Researcher: The target is a bulb-type lectin domain-containing protein from Streptomyces: MTSKPKGKLMRTLMVGAAVLASLTLTTSAHAAAGSDHLNAGEALYPGQSISNETASGLTTLTMQDNGDLVLQASDGRVCWHSNTTTGFYAIYQSDDNFVVYDQGNHPVWASGTQGDGGDTTNVNMYGQVWVGEDEITGGYCVQ

The starting binder is a nanobody, numbered sequentially along its chain: DVQLQASGGGSVQAGGSLRLSCVASQNVSSFLSAGWYRQVPGSQRERVALINPYFIRYAGSVEGRFTISRDNAKNSIYLQMNNLKPEDSAVYYCRARTRQVYWGQGTQVTVSS

Modeller: Every structure and effect here is a computed prediction, not a measurement.

Researcher: Is the predicted effect of Y54R in the binder's CDR2 on affinity positive, negative, or null?

Modeller: Null, so the starting design remains the reference for comparison. Y54 rests against the target's W130. Arginine trades that aromatic ring for a flexible, charged side chain, but its placement is too uncertain to say what it touches.

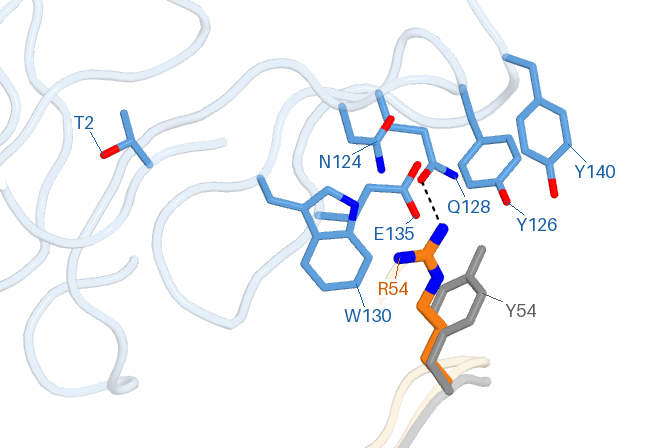
Y54R near the target's W130 and E135, with the old side chain gray, the new one orange and target residues blue. Throughout, dashed lines are the polar contacts of just the one model drawn; the text goes by what most predictions agree on, which may be fewer bonds.

Researcher: With Y54L, is the binder predicted to attach better?

Modeller: No, less well. No reliable bound arrangement emerges. Leucine may be too short to replace tyrosine against the target's W130, and it lacks arginine's ability to make polar contacts instead.

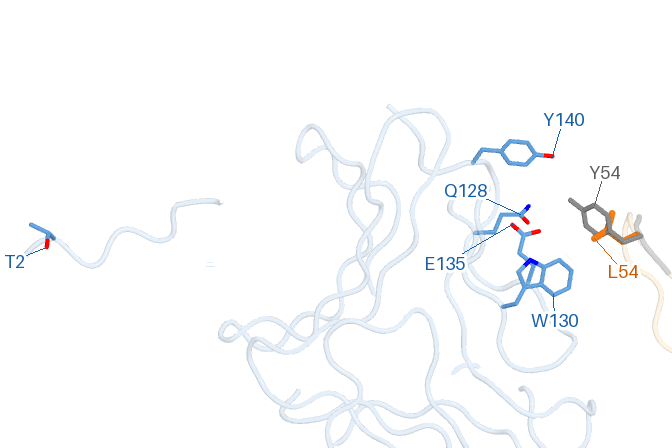
Y54L with the target's Q128, W130 and E135.

Researcher: Would L50R, also in CDR2, be expected to raise or lower binding?

Modeller: Neither, most likely. L50 only grazes the target's E133 and D134, whereas arginine forms salt bridges with both and with D116. Meanwhile, the binder's R47 and R95 lose their bridges to E133 and D134 respectively, and R57 stops leaning on E133. The new charge seems to compete for partners already taken. L50 stays.

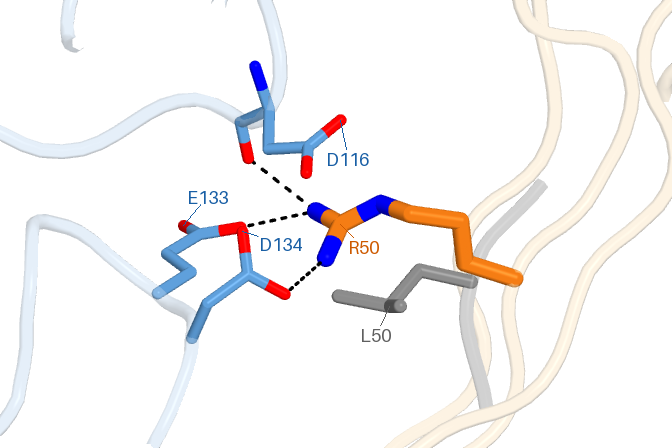
L50R with the target's D116, E133 and D134.

Researcher: In CDR3, is the predicted effect of R99Y positive, negative, or null?

Modeller: Negative. R99 hydrogen-bonds to the target's backbone at T137 and G138. The tyrosine design has no dependable placement, perhaps because a rigid ring cannot reproduce arginine's reach and hydrogen bonding.

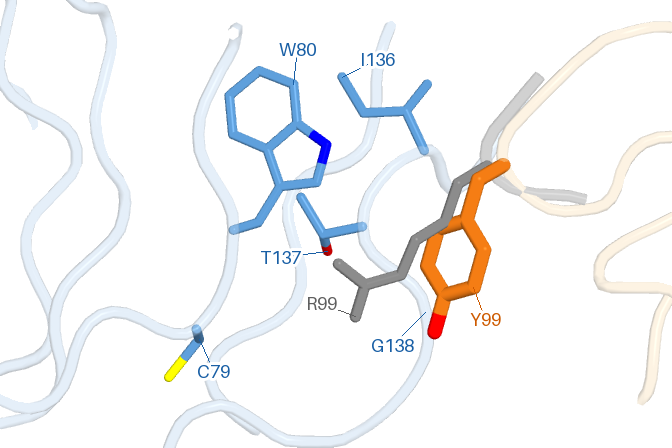
R99Y with the target's W80, T137 and G138.

Researcher: Does R95A, in the same loop, improve the modelled attachment?

Modeller: No, it weakens it. R95 forms salt bridges with the target's D116 and D134 and a hydrogen bond to the G112 backbone. Alanine can supply none of these, which plausibly explains the loss, though its complex is uncertain.

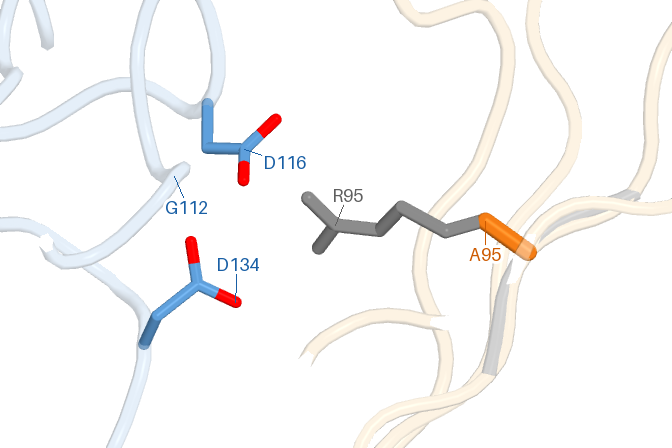
R95A overlaid on the reference pose, with the target's G112, D116 and D134.

Researcher: Would R99G be expected to raise or lower binding?

Modeller: Lower it, most likely. Glycine removes the side chain that reaches the target's T137 and G138, and may loosen the loop. The resulting arrangement is unresolved, but neither a ring nor an empty space appears to substitute for arginine.

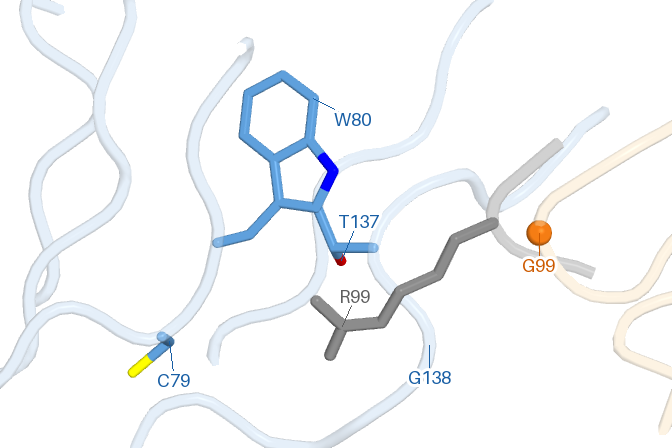
R99G with the target's W80, T137 and G138.

Researcher: What is the predicted effect of Y54R+R95K on affinity?

Modeller: Positive, and this becomes the reference. R54 lies against the target's W130, as tyrosine does. K95 keeps the G112 hydrogen bond and D116 salt bridge but gives up D134, which now pairs with the binder's R97. Lysine may preserve the useful charge in a less bulky form. Since Y54R alone is neutral, the gain could come from K95 or from the combination.

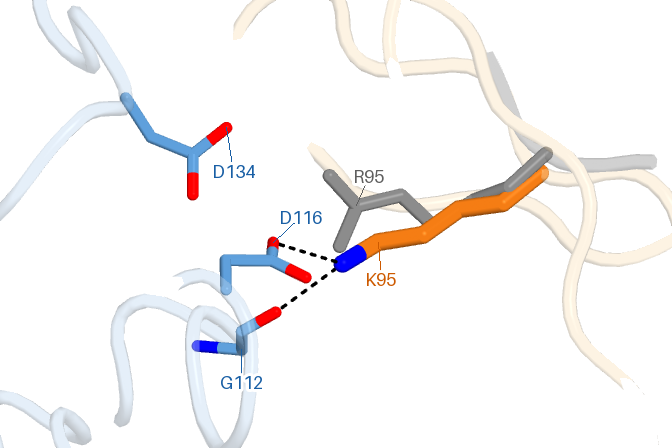
R95K with the target's G112, D116 and D134.

Researcher: After N52W+R97K, in CDR2 and CDR3, is the binder predicted to attach better?

Modeller: No, far less well. N52 sits at the fringe of the target's W130 and E133, while R97 hydrogen-bonds to the S111 and G112 backbone and pairs with D134. Tryptophan might crowd the interface, or lysine might miss those hydrogen bonds. The complex is uncertain, and the two effects cannot be separated.

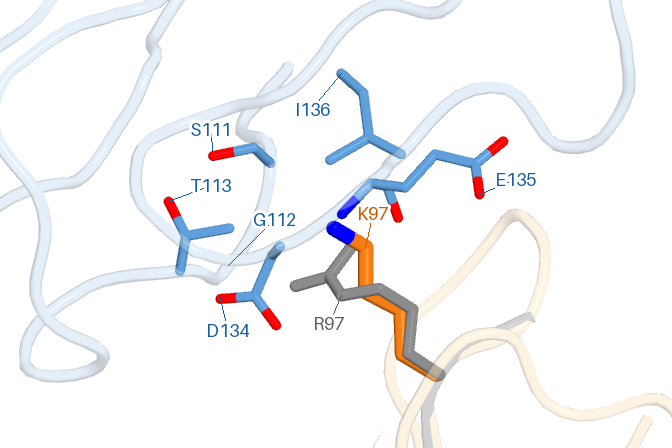
R97K overlaid on the reference pose, with the target's S111, G112 and D134.

Researcher: Would R97L alone be expected to raise or lower binding?

Modeller: Lower it sharply, with no trustworthy placement. Leucine can neither donate side-chain hydrogen bonds to the target's S111 and G112 nor balance the charge of D134. This spot appears to need arginine's polar tip.

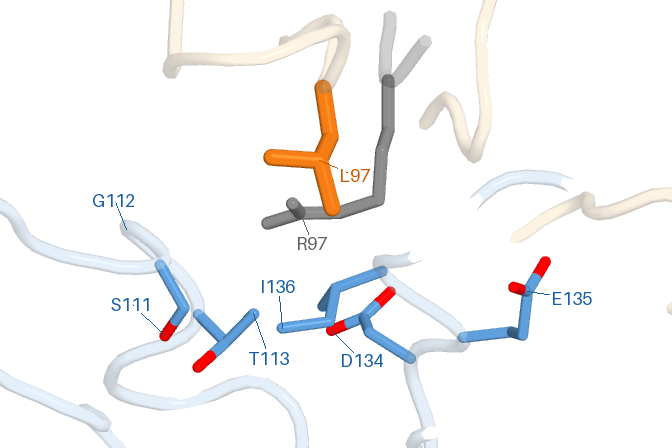
R97L with the target's S111, G112 and D134.

Researcher: In CDR1, is the predicted effect of S33W positive, negative, or null?

Modeller: Negative. Serine hardly reaches the target's D134, while tryptophan presses against it and hydrogen-bonds to the E135 backbone. Other contacts shift: the binder's R47 gains a salt bridge to D134 and R54 one to E135, but L32 leaves E135, F55 leaves E133, and R47 loses its hydrogen bond to the D116 backbone. A bulky ring among acidic residues may cost more than it adds.

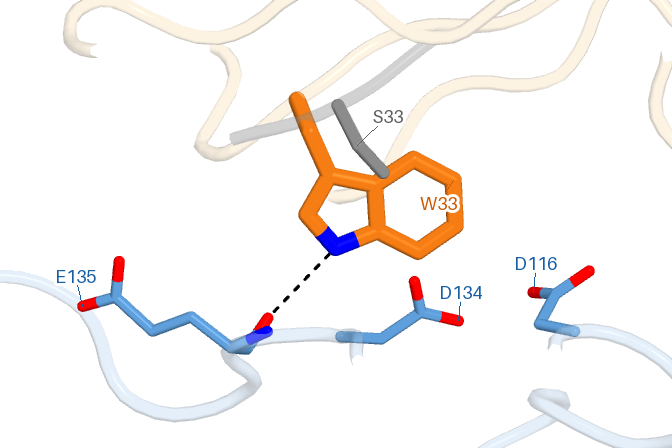
S33W with the target's D116, D134 and E135.

Researcher: Does L32I, next door, make the modelled binder attach better?

Modeller: Yes, far better, and it becomes the reference. Leucine contacts the target's E135, I136 and G138; isoleucine sits along I136, T137 and G138. In the binder's framework, Y37 now nestles against D116, and R47 trades its E133 salt bridge and D116 backbone bond for bridges to D116 and D134. R54 leaves W130 and pairs with E135. Isoleucine branches closer to the backbone, which may fit this loop better and reseat the whole binder.

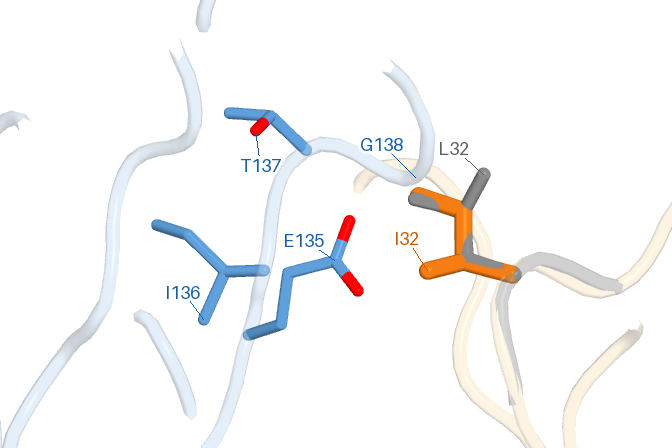
L32I with the target's E135 through G138, the old binder overlaid on the new pose.

Researcher: Would R97F be expected to raise or lower binding?

Modeller: Lower it greatly. In this reference, R97 hydrogen-bonds to the target's S111 backbone and lies against I136. Phenylalanine could offer a nonpolar surface but not the hydrogen bond. Its complex is unresolved, though as with leucine, hydrophobic bulk seems insufficient.

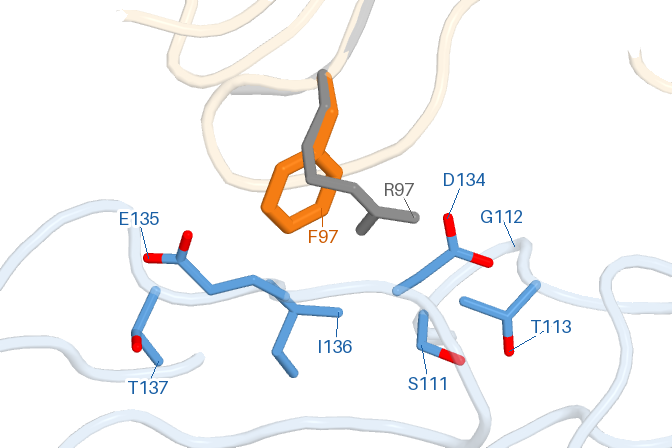
R97F overlaid on the reference pose, with the target's S111 and I136.

Researcher: And is the predicted effect of R97G positive, negative, or null?

Modeller: Strongly negative, again without a clear bound arrangement. Glycine has no side chain to reach the target's S111 or I136. Small and large substitutes both fare badly, suggesting that arginine's chemistry matters more than size alone.

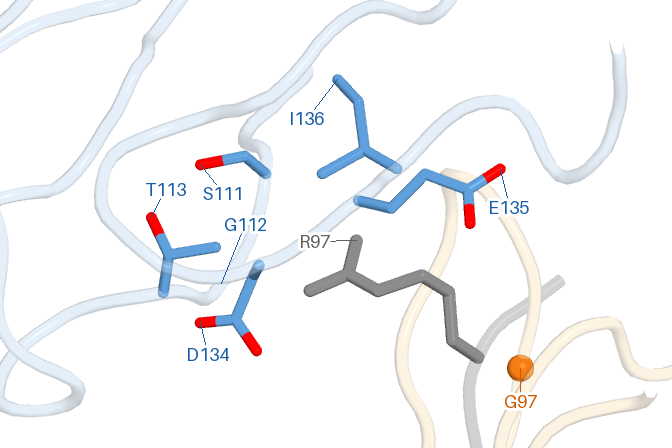
R97G overlaid on the reference pose, with the target's S111 and I136.

Researcher: With R54L, is the binder predicted to attach better?

Modeller: No, less well. The salt bridge to the target's E135 disappears, and leucine merely brushes Q128 and Y140. As with Y54L, it seems a poor match for a position that can use either the face of W130 or the charge of E135.

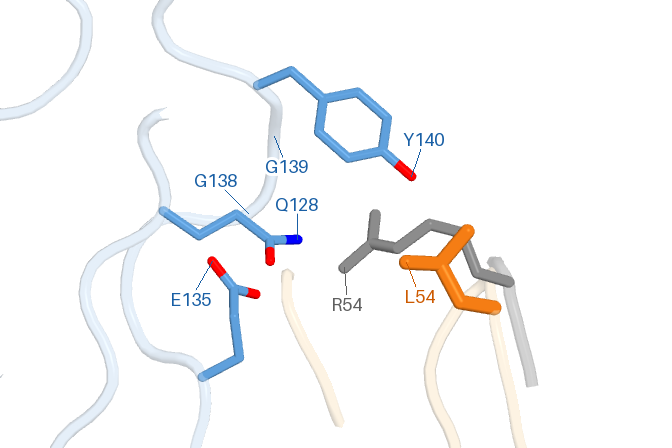
R54L with the target's Q128, E135 and Y140.

Researcher: Would I32L+R57Y be expected to raise or lower binding?

Modeller: Lower it a great deal, leaving the placement uncertain. This undoes isoleucine's fit along the target's I136 to G138 and replaces a CDR2 arginine that only skims W130 in the reference. The reversal could account for much of the drop, given the L32I result, so the part played by Y57 is unknown.

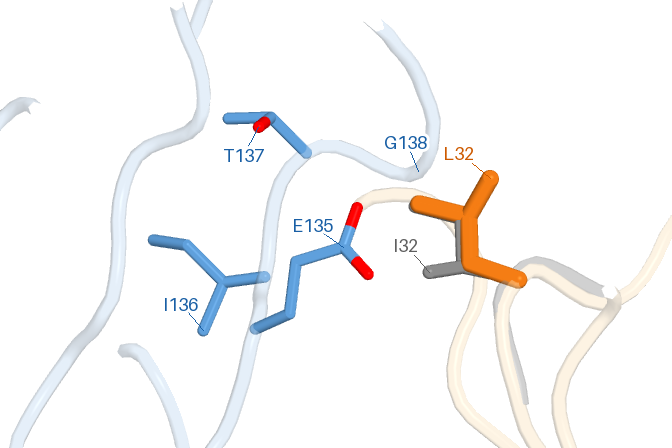
I32L overlaid on the reference pose, with the target's E135 through G138.

Researcher: What is the predicted effect of R57P+R99S?

Modeller: Strongly negative, with no convincing complex. By now the binder's R99 hydrogen-bonds to the target's H81 backbone and lies along S82 and N83, while its own backbone bonds to W109. Serine is probably too short to span that patch. Proline could also distort CDR2, despite R57's slight contact with W130, so either replacement may be responsible.

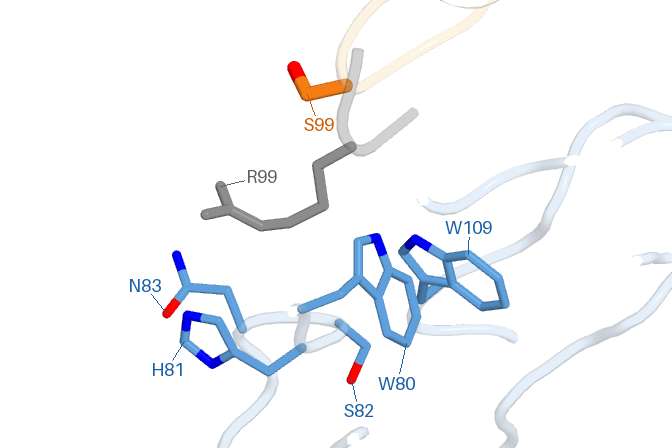
R99S with the target's H81, S82, N83 and W109.

Researcher: Does T98I in CDR3 improve the predicted attachment?

Modeller: No, it weakens it. Threonine and isoleucine both make only glancing contact with the target's I136, so the contacts do not explain the loss.

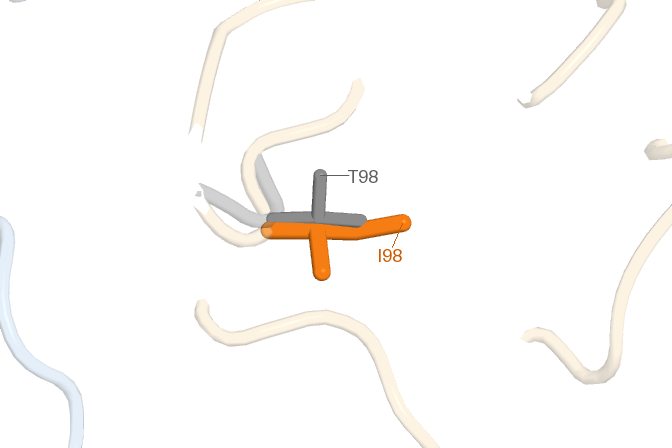
T98I, with no target residue close enough to be drawn.

Researcher: Would Q100N, also in CDR3, be expected to raise or lower binding?

Modeller: Raise it, most likely, and it is kept. Glutamine has no consistent target contact, and the shorter asparagine just brushes the target's W109. That is too little to explain the gain with confidence.

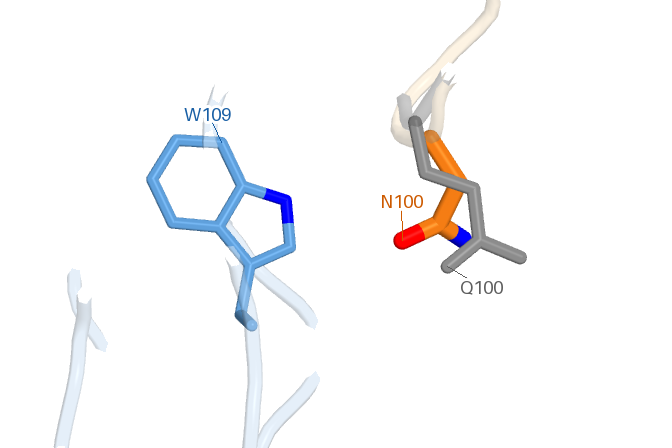
Q100N with the target's W109.

Researcher: Which design is best overall?

Modeller: The one carrying L32I+Y54R+R95K+Q100N, predicted to bind far better than the start and with a confidently modelled interface: DVQLQASGGGSVQAGGSLRLSCVASQNVSSFISAGWYRQVPGSQRERVALINPRFIRYAGSVEGRFTISRDNAKNSIYLQMNNLKPEDSAVYYCKARTRNVYWGQGTQVTVSS

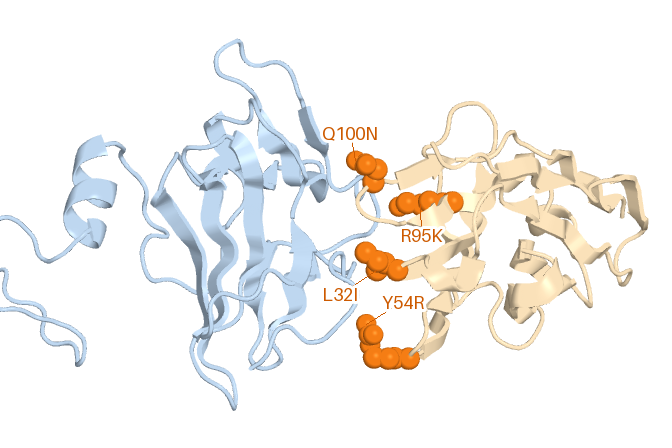
The whole final complex, with the target pale blue, the binder pale orange and side chains that differ from the start as orange spheres.

Researcher: What does this target want from a binder?

Modeller: The predictions favor positive side chains arranged around the target's acidic loops. The binder's K95 pairs with D116, R47 with D116 and D134, R57 with E133, and R54 with E135, while Y37 hydrogen-bonds to D116. More charge is not automatically better, as arginine at 50 appears only to displace its neighbors' contacts.

They also favor long hydrogen-bond donors in CDR3: R97 reaching the target's S111 backbone beside I136, and R99 reaching H81 and lying along S82 and N83. Position 32 prefers isoleucine to leucine against the target's I136 to G138, the largest gain from a single replacement. Asparagine at 100 and threonine at 98 are preferred for reasons that remain unclear.

The changes predicted to weaken binding, and so to avoid, are stripping the charge from 95, putting hydrophobic residues or glycine at 97, tyrosine or glycine at 99, leucine at 54, and tryptophan at 33.